The target is Thoeris anti-defense 2 from Bacillus phage SP01: MKTKMSFGEALEVLKQGMQVYRSGWNGKNMFLFLKSSDALASDFGFGFGEYINEPVFGNIIFIKTADNKIHAWVPSQTDVLAEDWDIVS

The starting binder is a nanobody: QLQLVESGGGLVQAGGSLRLSCTASGSAYTMGWFRQGPGKEREFVASISVGDGSTYYVDSVKGRFTISRDNAKNTLYLQMNSLKSEDTAVYYCAALTPGIGGSIKHWGKGTRVTVSS

Here is the predicted structure of the unmutated complex.
């Protein structure tokens, strides 16, 4: 039996590096992924010069959209309250 | 070129136990198990973070399966107890490594588990 997850459960596996999606997104090949602060720093070559208290990245959730683009994810209330989250396999 | 080699699959009666192993050729930050039953899509089973050891299980296996890892041997385990016929599947080891667009998921070739009535 396939189990669907709440967003809280989806968030836990996002933190592990898994990709998640809503069941209604399945035919659109859309998914979320999280990049940690360390991964973002590495990818961007973080360094703003000689800052005292230099800023650090926070974790960011991204969405791969149906048109094959990556955006920062802005959840809707219906996304956060949904219980049809699943792990890309 | 991360390589994952599973072992430990076999035939077992319902209610029985099996322990699966997966040896990785390199580093990953999360490892896990997926399975594919006959005529079904591959589905998530369990995962473990290499760093802090935190685990997550699909509801259908909670309380019956235990994921663990031996860091020194770079080996992932799945202890499967109280097996049911619906657990029949090819079990795949998976490992996550860093990628620009998110994690890169690497797959083993799978090990077959058959649970007979």
């Amino acid at each position: 039996m396939k189990t669907k997850m709440s967003f809280g459960e989806a968030l836990e596996v996002l933190k592990q590096g898994m990709q998640v999606y809503r069941s209604g997104w399945n035919g659109k090949n859309m998914f979320l992924f999280l990049k940690s602060s360390d991964a973002l720093a590495s990818d961007f070559g973080f360094g703003f010069g000689e800052y005292i208290n230099e800023p650090v990245f926070g974790n960011i959730i991204f969405i791969k959209t149906a048109d094959n683009k990556i955006h920062a994810w802005v959840p809707s209330q219906t996304d956060v309250l949904a219980e049809d989250w699943d792990i890309v396999s | 070129q991360l390589q994952l080699v599973e072992s430990g699959g076999g035939l077992v009666q319902a209610g029985g136990s099996l322990r699966l192993s997966c040896t990785a050729s390199g580093s990953a930050y999360t490892m896990g198990w997926f399975r594919q039953g006959p005529g079904k899509e591959r589905e998530f089973v369990a995962s473990i973070s290499v760093g802090d050891g935190s685990t997550y299980y699909v509801d259908s296996v909670k309380g019956r399966f235990t994921i663990s890892r031996d860091n020194a041997k770079n080996t992932l385990y799945l202890q499967m107890n109280s097996l049911k016929s619906e657990d029949t599947a090819v079990y795949y080891c998976a490992a996550l490594t860093p990628g620009i667009g998110g994690s890169i998921k690497h797959w083993g070739k799978g090990t077959r588990v058959t649970v007979s009535s």

Both chains are numbered sequentially, without an antibody numbering scheme. The site on the target runs from a helix bearing E9, E12, V13 and Q16 into the loop G17 to Q19. It also takes in the strand residues F31, F33, K35 and I70 and the chain end, I87 to S89. All structures and outcomes here are computed, and none has been confirmed by experiment. Each trial is made on, and compared with, the working design, meaning the best so far.

Trial 1 makes T30Q/S49T, and computed binding goes down sharply. Binder T30 had rested against target Q16 and hydrogen-bonded to its backbone, while binder S49 only grazed it. The mutant cannot be placed reliably on the target, and neither mutation can be blamed alone. Both are dropped.

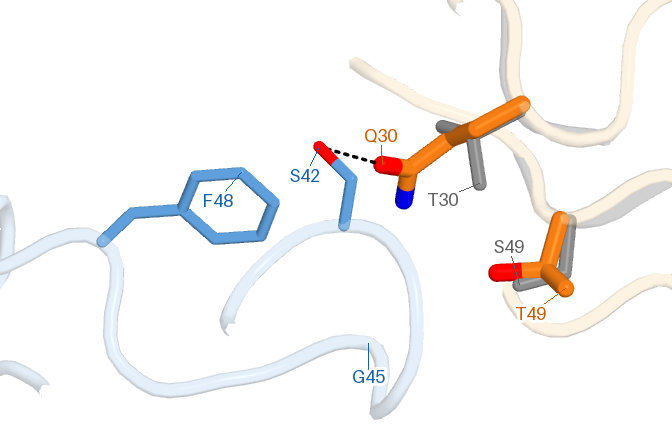
T30Q/S49T near target S42, G45 and F48, with the old binder overlaid on the new pose, old side chains gray, new ones orange and target residues blue. These views use one predicted model apiece and draw its polar contacts as dashes; the text counts only contacts that most of the models share.

In trial 2, T55L gives a poorer predicted binder and is set aside. Threonine made marginal contact with target Q16, and leucine finds no lasting partner. Elsewhere, binder L96 leaves target M18 and binder S103 loses its hydrogen bond to target G17. Other contacts form, but the cost may lie in this indirect disturbance at the loop.

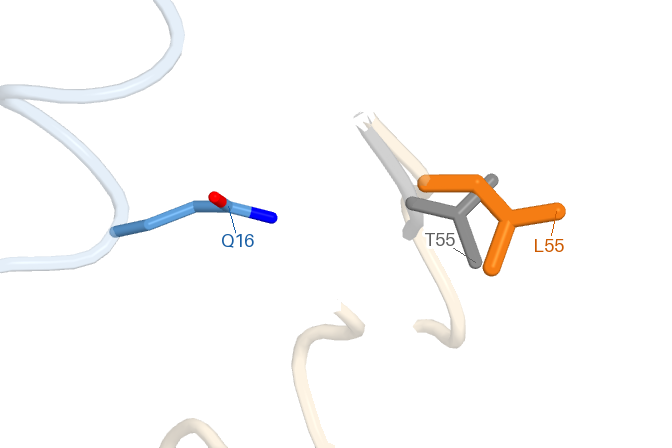
T55L beside target Q16.

With S103L, trial 3 is expected to be a much weaker binder, so serine stays. Its hydroxyl bonds to the backbone of target G17. Leucine cannot make that bond and may crowd the loop, although there is no dependable model of the complex to show this.

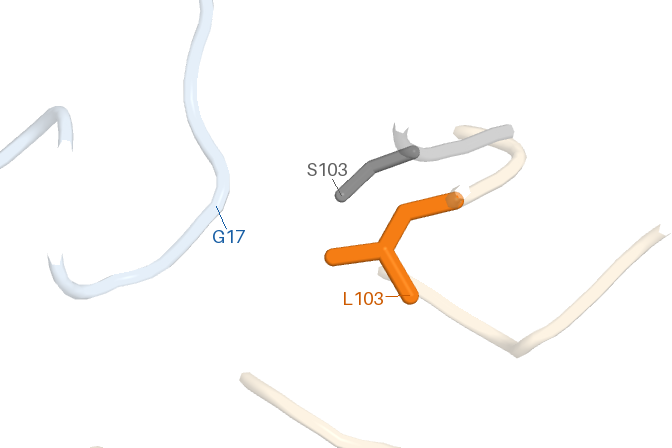
S103L beside target G17.

Trial 4 introduces S49N/I100L, and predicted binding is reduced. Binder S49 had lain at the edge of target Q16, and the backbone of binder I100 had bonded to target K35. Leucine could in principle keep a backbone bond, but the mutant's placement is too uncertain to explain the loss. The starting design stands.

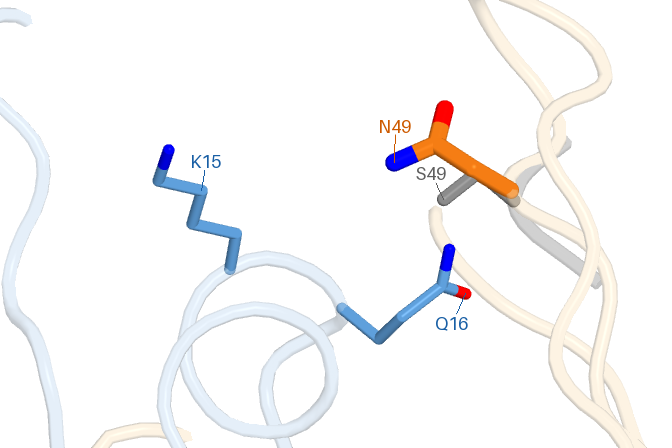
S49N with target K15 and Q16.

Trial 5 makes S49R/G101F, and computed binding goes up. Glycine had scarcely reached target F33, whereas phenylalanine lies against target F31, F33, K64 and I70 and bonds through its backbone to target Q19. The new arginine settles against target Q16. Covering a largely hydrophobic patch is a plausible source of the gain, though the two mutations are not separated. Both enter the working design.

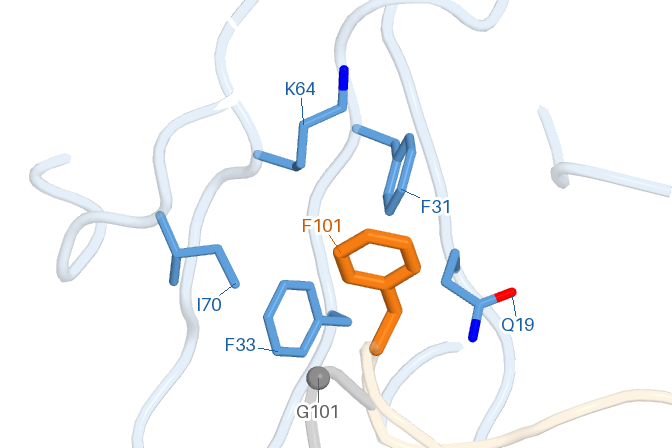
G101F with target Q19, F31, F33, K64 and I70.

K105F, in trial 6, yields a better predicted binder and is carried forward. Lysine had hydrogen-bonded to target Q19 and the backbone of target V88, while phenylalanine lies against target M18 and S89. Exposed hydrogen bonds compete with water, so covering the methionine may be worth more than the bonds given up.

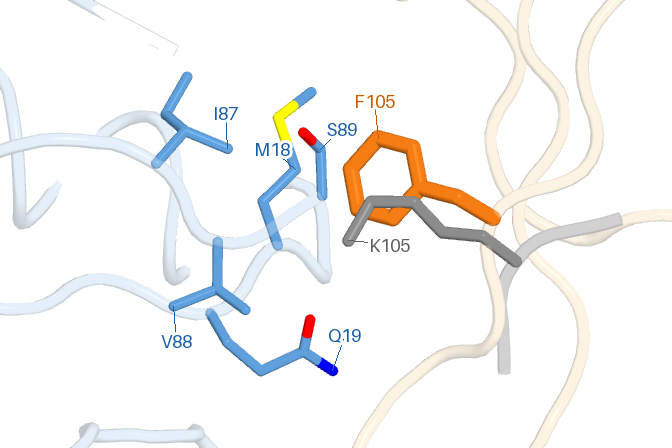
K105F with target M18, Q19, I87, V88 and S89.

Trial 7, T30N/S103G, is expected to hurt binding and is not kept. Asparagine retains the bond to the backbone of target Q16 and adds one to its side chain, and glycine still bonds to target G17 and Q19. However, binder S54 and Y56 both lose hold of Q16. One added hydrogen bond may therefore come at the expense of the surrounding network.

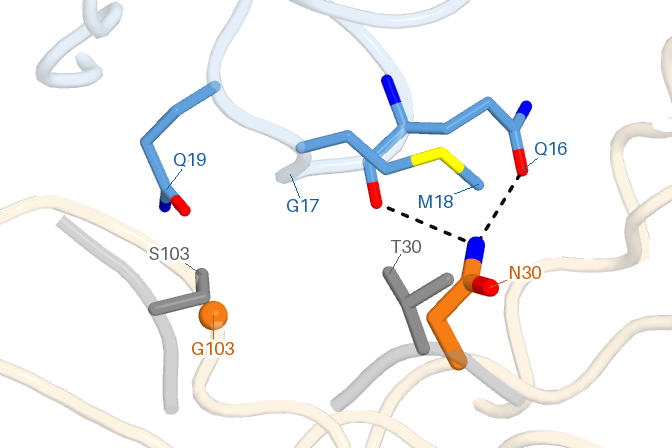
T30N/S103G with target Q16, G17, M18 and Q19.

Trial 8 makes F101L, and predicted binding is essentially unchanged. Leucine covers the same target residues, F31, F33 and I70, and its backbone bonds to target Q19. The patch seems to accept a sizeable hydrophobic side chain with or without a ring. The working design keeps F101.

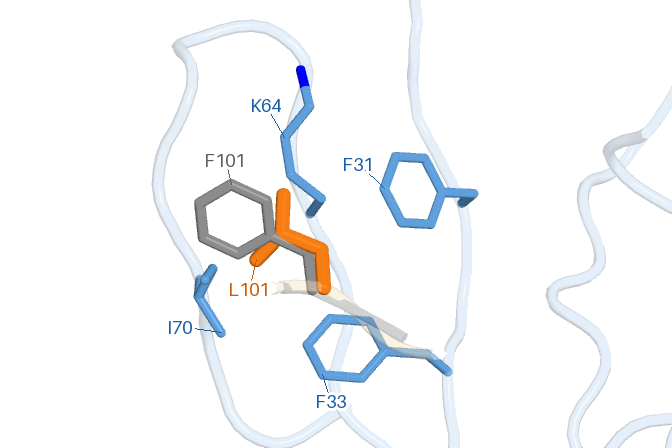
F101L with target F31, F33, K64 and I70.

In trial 9, S103G alone improves predicted binding slightly and is adopted. The serine side chain's bond to target G17 gives way to a bond between the two backbones, while the bond to target Q19 persists. Binder Y29 now reaches G17 and binder F105 reaches target I87, perhaps because glycine allows a closer fit. This result also points to T30N as the liability in trial 7.

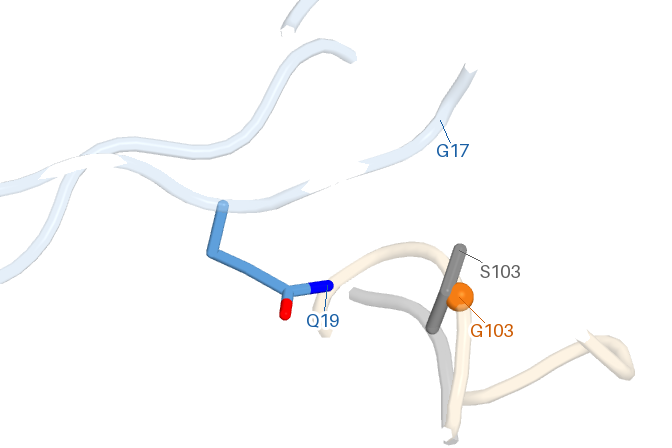
S103G with target G17 and Q19.

R49N/F101L, in trial 10, leaves computed binding about level, so the working design is retained. Leucine again preserves the contacts with target F31, F33 and I70. Asparagine trades arginine's packing against target Q16 for a hydrogen bond from its own backbone. Unless the two effects cancel, position 49 does not appear to require arginine.

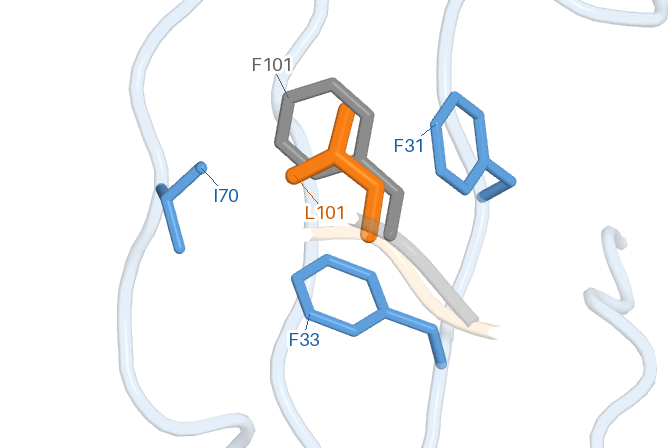
F101L with target F31, F33 and I70.

Trial 11 combines G102S/F105I, giving a far poorer predicted binder. Serine presses against target Q19 and F33, which glycine had only brushed. Isoleucine keeps target S89 but loses target M18 and I87. Crowding at 102 and lost packing at 105 could each contribute, and both mutations are discarded.

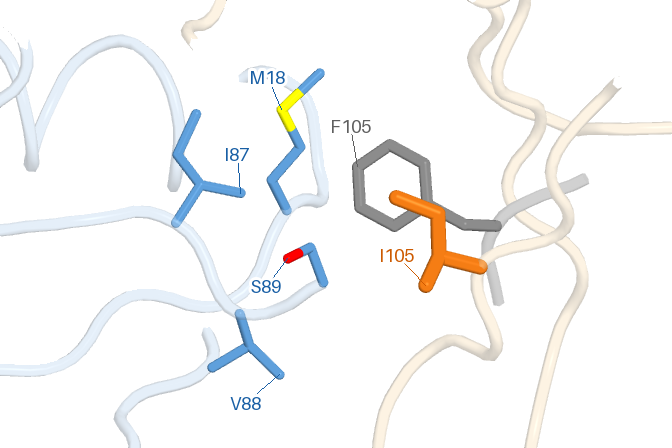
F105I with target M18, I87, V88 and S89.

Trial 12 makes F105I alone, and computed binding goes down. Contact with target M18 and I87 again disappears, and binder W107 leaves target S89. Isoleucine is hydrophobic, but its shorter, β-branched side chain probably cannot span this surface. The larger loss in trial 11 suggests that G102S added a cost there. F105 stays.

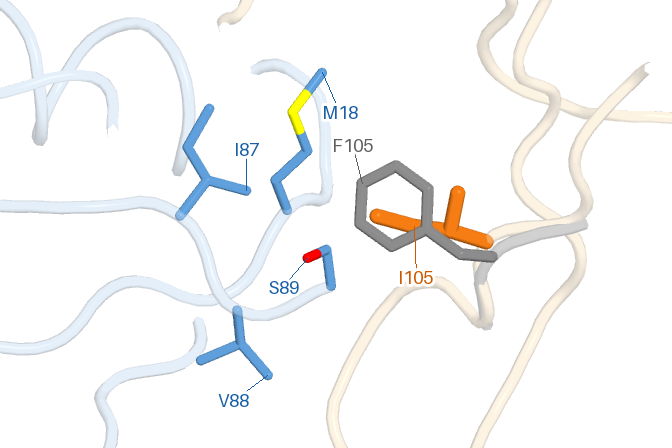
F105I beside target M18, I87, V88 and S89.

With Y56H in trial 13, predicted binding holds roughly steady. Histidine keeps tyrosine's contacts with target E12 and Q16 but loses target V13, suggesting that either ring can serve along this helix. The working design keeps tyrosine.

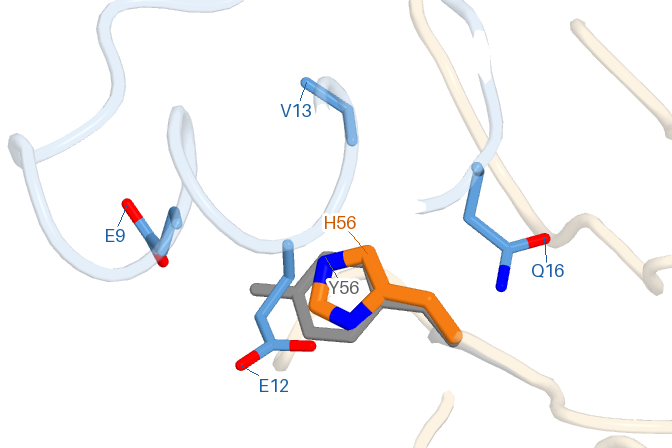
Y56H with target E9, E12, V13 and Q16.

Trial 14, G103Q, is expected to give a weaker binder and is dropped. Glutamine lies against target M18 and Q19 and bonds to the backbones of target Q19 and V88. Yet the backbone pairing with target G17 is gone, as are the contacts of binder L96 with G17 and binder T30 with target Q16. As with leucine, bulk here probably disturbs the fit against the loop.

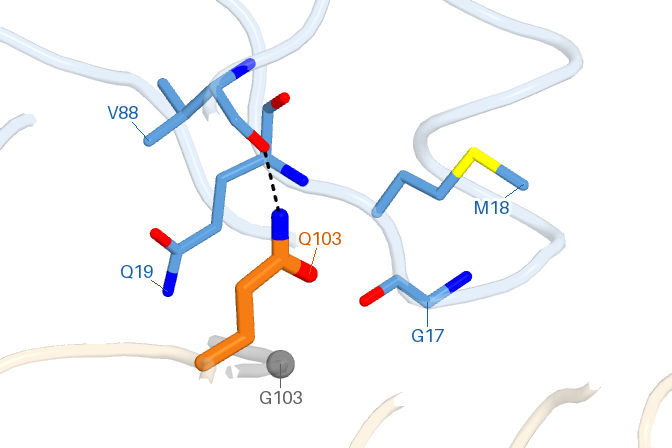
G103Q with target G17, M18, Q19 and V88, the old binder overlaid on the new pose.

Trial 15 makes G103S/F105M, and computed binding stays about the same. Serine maintains hydrogen bonds to target G17 and Q19. Methionine loses target I87 but, unlike isoleucine, still reaches target M18 as well as S89, which may be why the pair is tolerated. Neither mutation is adopted.

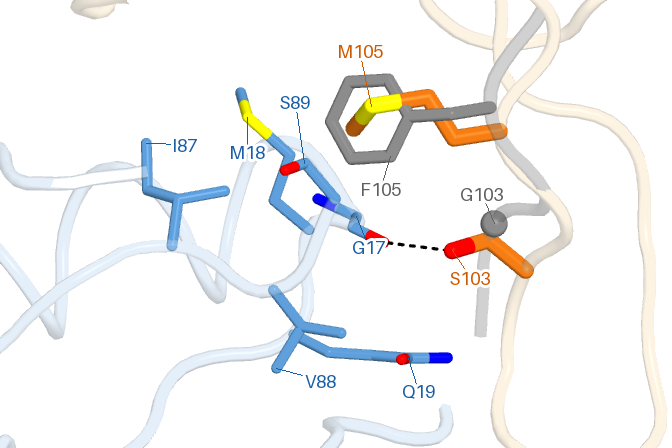
G103S/F105M with target G17, M18, Q19, I87, V88 and S89.

The best design is thus that of trial 9, carrying S49R/G101F/S103G/K105F. It is a far better predicted binder than the start, although confidence in its modelled interface is only moderate.

Its sequence is: QLQLVESGGGLVQAGGSLRLSCTASGSAYTMGWFRQGPGKEREFVASIRVGDGSTYYVDSVKGRFTISRDNAKNTLYLQMNSLKSEDTAVYYCAALTPGIFGGIFHWGKGTRVTVSS

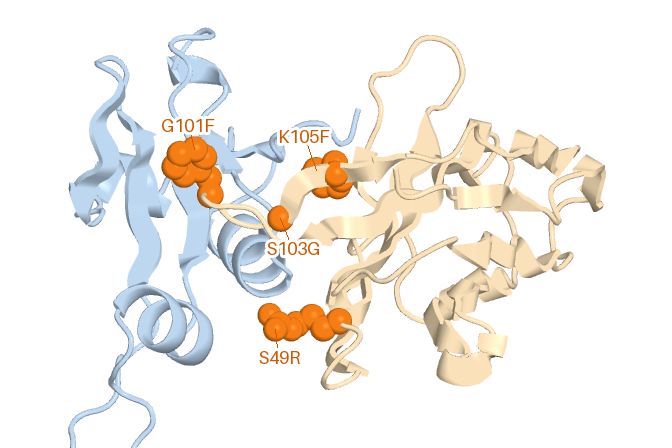
The final complex, with the target pale blue, the binder pale orange and the side chains that differ from the start as orange spheres.

The predictions favor a binder that covers two hydrophobic areas of this target while fitting closely against the G17 to Q19 loop. Binder position 101 suits phenylalanine or leucine against target F31, F33 and I70. Position 105 suits a nonpolar side chain that reaches target M18, either phenylalanine or, judging from one paired trial, methionine. Position 103 is best kept small, with glycine slightly ahead of serine, and glycine appears preferable to serine at 102.

Around target Q16, the predictions favor preserving the hydrogen bonds of binder T30, S47 and S54, while positions 49 and 56 allow some variation. They disfavor leucine at 55, bulk at 103, isoleucine at 105 and probably the replacement of T30, even where the new side chain gains contacts of its own.